Fitting a nanobody to a DUF1885 protein

A binder to this site on the DUF1885 domain-containing protein from Bacillales faced a mixed chemical problem. The target's strands displayed tyrosines and aliphatic side chains, while nearby loops carried several aspartates and an arginine. Covering nonpolar surface is generally favorable, but polar groups that lose their water need new partners. Every statement about binding here rests on computed structures and computed comparisons, with nothing measured in the laboratory.

Target sequence: MNRSIFVKLVKGSKQSEISLQQVKDLLHKYIEIFNKDGEQFDWDGYHNAVFPYNLEIKKEDDTEYLYLNAKDPLYNYILIGVGTEGDSSFIQIVIPDEDHCTIGDRQKAVEFARYLGKQLKAEVKLFNDRVMYFNPRK

Starting nanobody: QVQLVESGGGLVQAGGSLRLSCVVSGSLFSASELGWYRQAPGKQRELVAAIFLEKNIKYVDSVKGRFTISKDNAKKTVYLQMNSLKPEDTADYFCNLKRLLGPGRDVWGQGTQVTVSS

This is the structural model for those sequences.
Amino acid sequence: MNRSIFVKLVKGSKQSEISLQQVKDLLHKYIEIFNKDGEQFDWDGYHNAVFPYNLEIKKEDDTEYLYLNAKDPLYNYILIGVGTEGDSSFIQIVIPDEDHCTIGDRQKAVEFARYLGKQLKAEVKLFNDRVMYFNPRK
Amino acid sequence: QVQLVESGGGLVQAGGSLRLSCVVSGSLFSASELGWYRQAPGKQRELVAAIFLEKNIKYVDSVKGRFTISKDNAKKTVYLQMNSLKPEDTADYFCNLKRLLGPGRDVWGQGTQVTVSS
């Protein structure tokens, strides 16, 4: 199974390019939205399950990425980067290798990808190479 | 534009030790999975050890407890400390960089020969 999901900005997406800061802002919005949905339950477990990572910006040379480091032993990490292929921008979400990936990391990666895809009207290429379409087509 | 240069191979007697080094030139060293593979004559290339973010480490069973992979982000260098060497460890050892972010393929070094005599 592939370790990456790609959220690809295509014709019809909300924007043609995406910065790492914009991805970080969208993830903060995700956290805000889903934490508000859980306020009526107010369980520590629920809030951790919404976003079980500490988010760090890592920078090396001219490249930066988001490192989502688990704060819950049911998770390990997720990496998120941005890039371009030709004239198209994408977000890449990477999970740990088979020996270190948790089922939680895999599930959260799909949840983040689905959210980002909806917010950006993007195409989401999943781990099994199936594509979810959130853009206006044809 | 990413290049990998291995060093530290050689001839050693069984029970001895060697330390392999792999210097990486280019960008994105820290967000890459770095590994050592080996290929003995007549055999397929096999994973020996891999490391990501200094915490996600894996080894092939035959080297567990004897080999230790580590890296130095500042020097962009990955190491393989090989202890208690056995004749069956004789192989060409290759450094590998697997870029996890961005488009790209695996990058390989040219290899360094390790020969363990009985």

Residues are numbered sequentially along each chain, without an antibody numbering scheme. Each trial was compared with the parent, meaning the best design up to that point.

Trial 1 made the change L100M in the binder's CDR3, and predicted affinity stayed about the same. Leucine had rested against target R3 and L79, with a backbone hydrogen bond to target Q92. Methionine kept the R3 and Q92 contacts but left L79, while binder L28 gained contact with target Y65. A flexible nonpolar side chain seemed an adequate substitute, but the parent was retained.

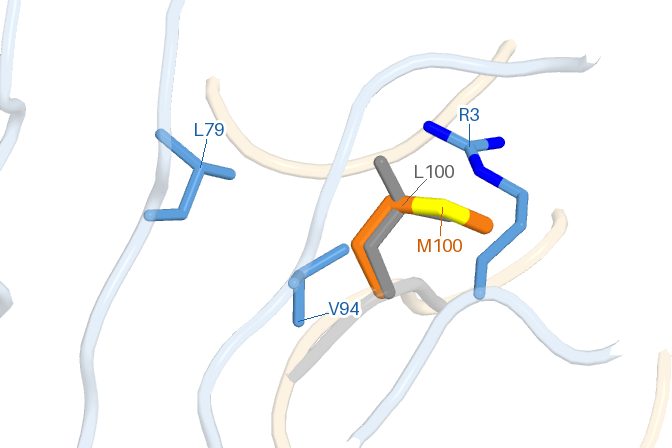
L100M beside target R3, L79 and V94, with the old side chain in gray, the new one in orange and target residues in blue. Throughout, dashed lines are the polar contacts of just the one model drawn; only those that persist from model to model count as bonds in the text.

Trial 2 introduced S27D in CDR1, and the modelled interface improved. Serine had only grazed target E60 and D61, and aspartate merely brushed E60, so the local contacts did not explain the gain. Farther away, binder L53 settled against target Y77 and L79, and binder N56 formed a hydrogen bond to Y77. S27D was carried forward.

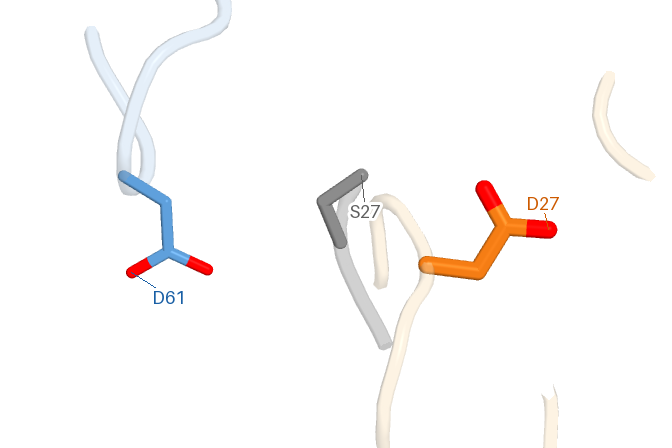
S27D shown with target D61.

Trial 3 combined F52W and L53N in CDR2, and predicted affinity was higher. Tryptophan kept phenylalanine's contacts with target Y77 and L79 and added Y67. Asparagine exchanged leucine's packing against all three for a hydrogen bond to Y67, a reminder that tyrosine offers a polar hydroxyl as well as a ring. Binder E33 regained a salt bridge to target R3, binder N56 shifted its hydrogen bond from target Y77 to N76, and binder K55 lost its bonds to target N69 and N76. This trial alone could not apportion the credit, and both changes entered the parent.

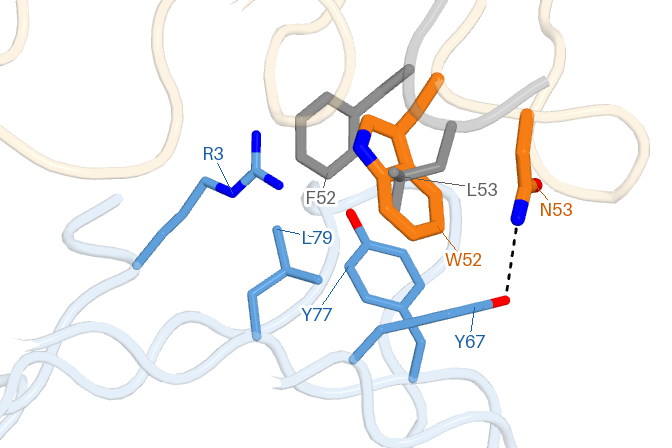
F52W and L53N shown with target R3, Y67, Y77 and L79.

Trial 4 shortened a CDR1 acid with E33D, which left the modelled interface about as good as before. Aspartate preserved the salt bridge to target R3 and no longer sat near the like charge of target D97, but binder K58 lost its salt bridge to D97. The two effects may have cancelled, and E33 stayed.

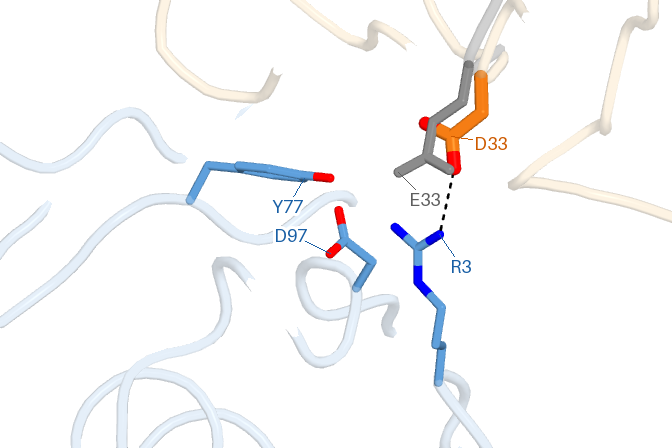
E33D shown with target R3, Y77 and D97.

Trial 5 tested E33W, and predicted affinity was far lower. Tryptophan hydrogen-bonded to target N2 and lay against target D97, but the salt bridge to target R3 vanished, as did the one between binder K58 and target D99. New packing elsewhere did not compensate. Since aspartate had been tolerated, a negative charge facing R3 probably mattered, although the added bulk may also have hurt. The change was dropped.

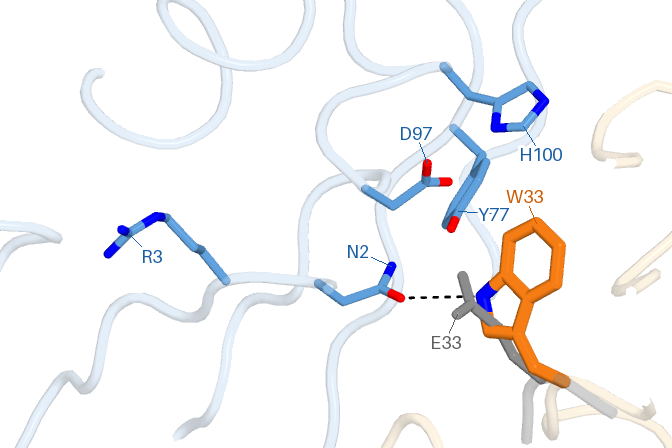
E33W shown with target N2, R3, Y77, D97 and H100.

In trial 6, I57S in CDR2 made little difference to predicted affinity. Both residues hydrogen-bonded to target H100 through the backbone, which plausibly explained why such different side chains served equally well. The parent kept isoleucine.

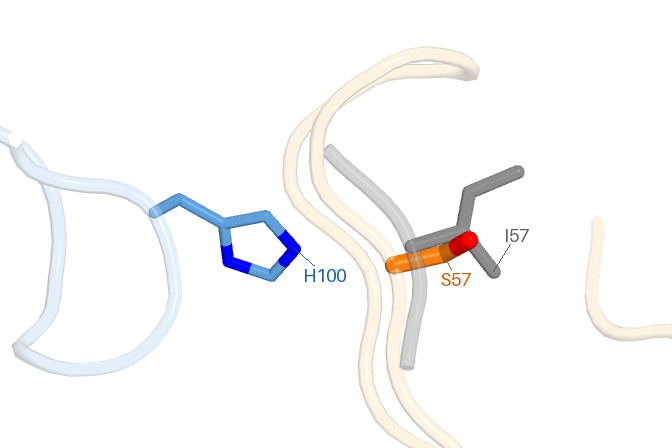
I57S shown with target H100.

Trial 7 placed an aromatic ring in CDR3 with L100Y, and the modelled interface deteriorated. The backbone bond to target Q92 survived, but tyrosine leaned on target R3 where leucine had met L79. Binder L101 also lost its packing against Q92, and binder K58 its salt bridge to target D97. Methionine had left L79 without penalty, so the likelier cause was a bulky ring disturbing its surroundings. Leucine remained.

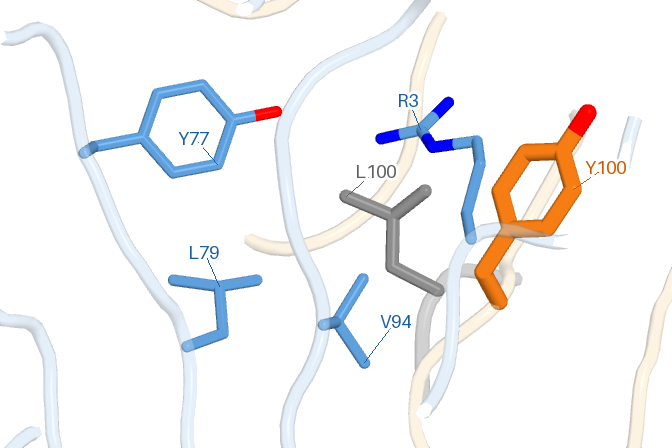
L100Y shown with target R3, Y77, L79 and V94.

Trial 8 restored the original CDR2 ring with W52F, and predicted affinity was higher. Both rings touched target Y67, Y77 and L79, so the contacts gave no clear reason for the preference. This design became the parent. It differed from the trial 2 design only by L53N, which pointed to the asparagine as the source of the gain in trial 3.

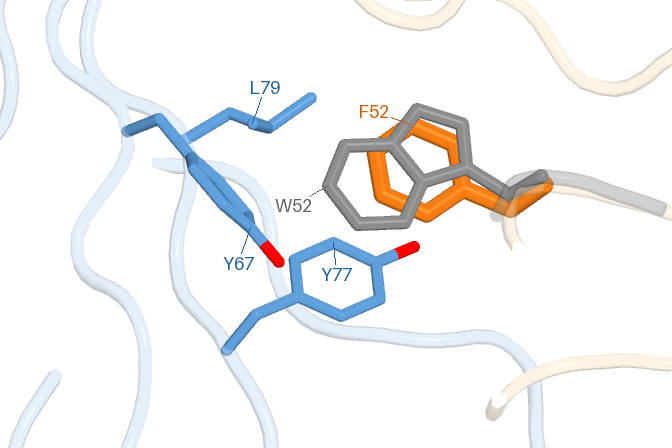
W52F shown with target Y67, Y77 and L79.

With L100P in trial 9, predicted affinity was lower. Proline retained the backbone bond to target Q92 and touched target V94 in place of L79. Binder S30 lost its hydrogen bond to target Y65, and binder L101 again came away from Q92. Proline restricts the backbone and may, like tyrosine, have upset the placement of the neighboring leucine. The parent stood.

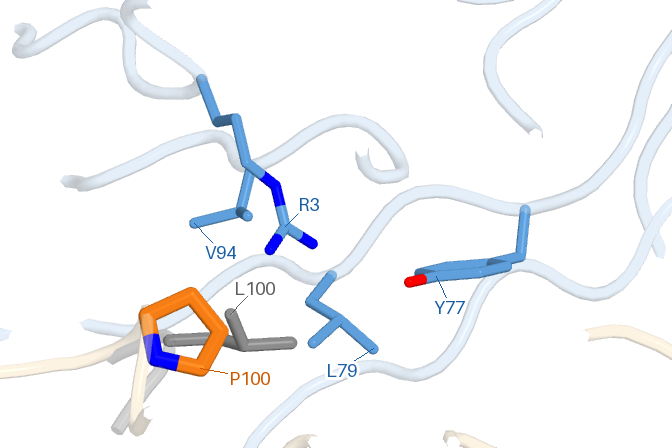
L100P shown with target R3, Y77, L79 and V94.

Trial 10 returned to CDR1 with D27H, and the modelled interface held level. In this parent, aspartate hydrogen-bonded to target T63, whereas histidine rested against target D61. Neither that bond nor the negative charge appeared essential. D27 was kept.

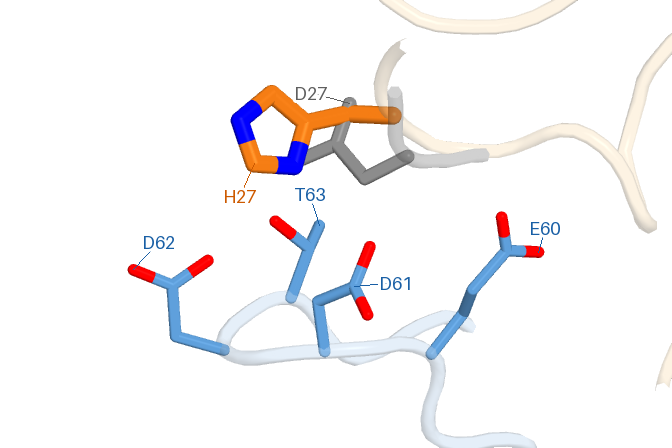
D27H shown with target E60, D61, D62 and T63.

Trial 11 made F52H in CDR2, and the modelled interface deteriorated. Phenylalanine had spanned target Y67, Y77 and L79, but histidine reached only Y77. Binder L100 gained contact with target R3, while binder S30 lost its bond to target Y65 and binder L101 its contact with target Q92. The smaller, more polar ring probably covered this hydrophobic patch less well than phenylalanine or tryptophan, and it was discarded.

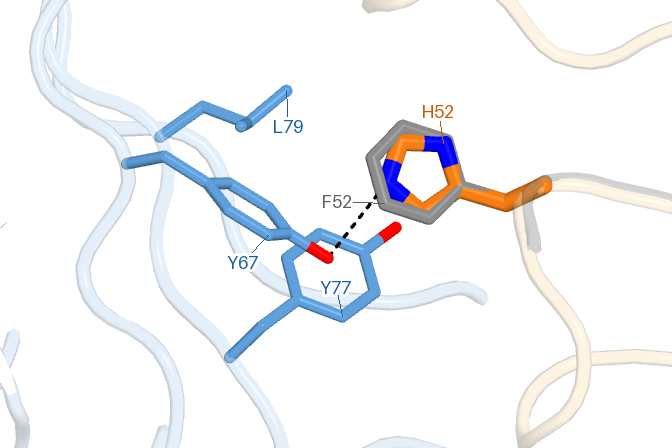
F52H shown with target Y67, Y77 and L79.

Trial 12 added a side chain to CDR1 with G26R, and predicted affinity was essentially unchanged. Glycine had only skirted target E60 and D61, and arginine found no lasting partner. Placing a positive charge near acids was evidently not enough to form a salt bridge. Glycine stayed.

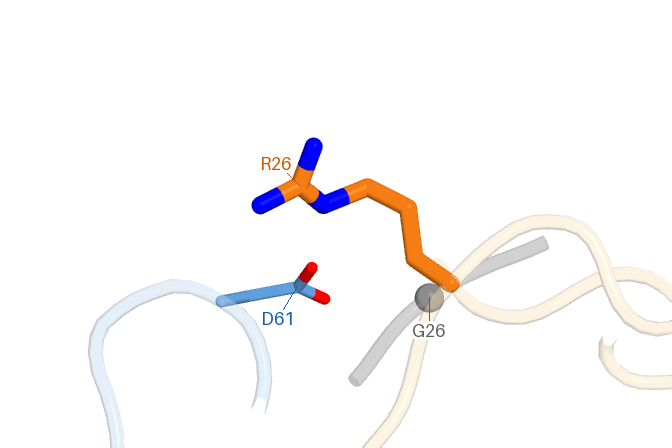
G26R shown with target D61.

Trial 13 introduced L101E in CDR3, and the modelled interface deteriorated sharply. Leucine had nestled against target Y65, L79 and Q92, while glutamate met target F6 instead. Binder G102 lost its backbone bond to Q92, and binder L100 left L79 for target V94 and a backbone bond to target S4. The cost of burying a carboxylate on a largely nonpolar surface probably drove this rearrangement. The parent was retained.

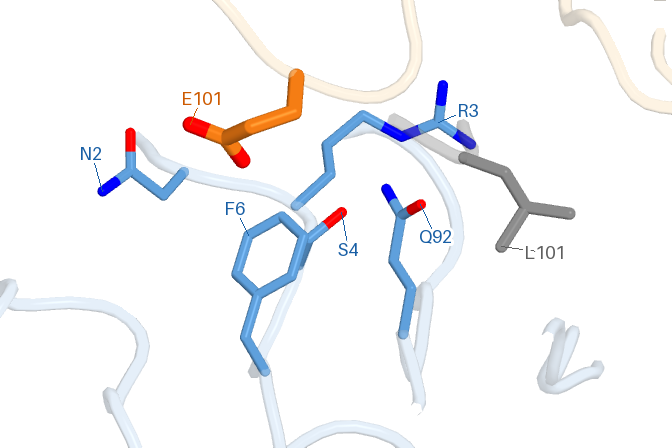
L101E shown with target N2, R3, S4, F6 and Q92, with the old binder laid onto the new pose.

After F29Q in CDR1, the change in trial 14, predicted affinity was much lower. Phenylalanine had made a backbone hydrogen bond to target E60, which glutamine scarcely reached. Binder S30 also lost its backbone bond to E60, and binder L28 gave up packing on target T63 and Y65 while gaining a backbone bond to target D61. The ring may have held CDR1 in shape, so a residue that binds through its backbone can still need its side chain. F29 was kept.

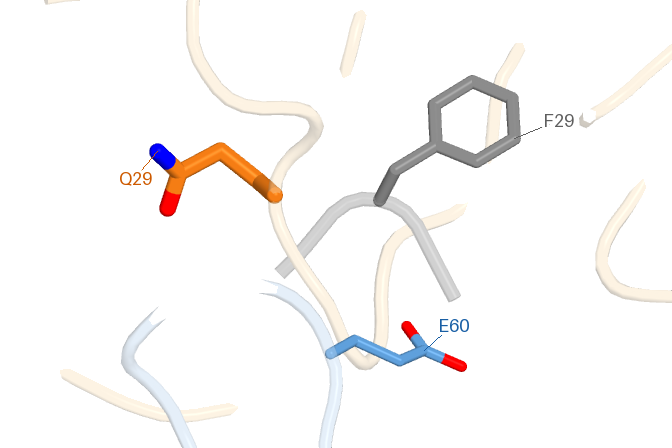
F29Q shown with target E60.

Trial 15 reversed a CDR1 charge with D27R, leaving predicted affinity about where it was. Arginine hydrogen-bonded to target T63, as aspartate had. With aspartate, histidine and arginine all comparable, charge was an unlikely explanation for the earlier gain over serine. The parent stayed as it was.

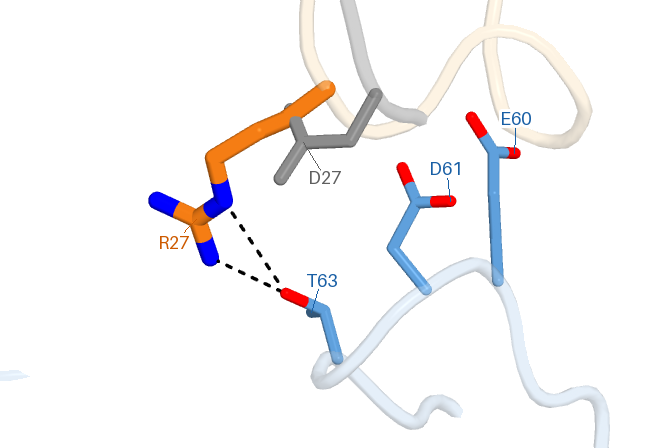
D27R shown with target E60, D61 and T63.

The best design was the one from trial 8, carrying S27D and L53N. Its predicted affinity was far higher than that of the starting nanobody, and its interface was modelled with confidence.

Final nanobody: QVQLVESGGGLVQAGGSLRLSCVVSGDLFSASELGWYRQAPGKQRELVAAIFNEKNIKYVDSVKGRFTISKDNAKKTVYLQMNSLKPEDTADYFCNLKRLLGPGRDVWGQGTQVTVSS

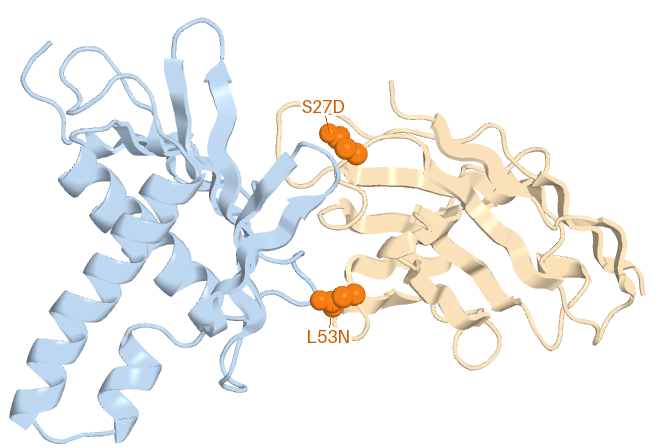
The whole final complex, with the target in pale blue, the binder in pale orange and the side chains changed by S27D and L53N as orange spheres.

The predictions favored nonpolar cover for the target's strands, supported by polar contacts. Binder position 52 did best as phenylalanine against target Y67, Y77 and L79, with asparagine at 53 hydrogen-bonding to Y67. In CDR3, they favored leucine at 101 over target Y65 and L79, and leucine or methionine at 100, with backbone bonds to target Q92. In CDR1, they favored phenylalanine at 29, where the loop's backbone met target E60, and an acid at 33 facing target R3. Aspartate outperformed serine at binder position 27, though histidine and arginine did about as well, and positions 26 and 57 tolerated the substitutions tried. Binder K58 and K76 paired with target acids but were never varied. The changes to avoid, by these predictions, were above all glutamate at 101, glutamine at 29 and tryptophan at 33, followed by histidine at 52 and tyrosine or proline at 100.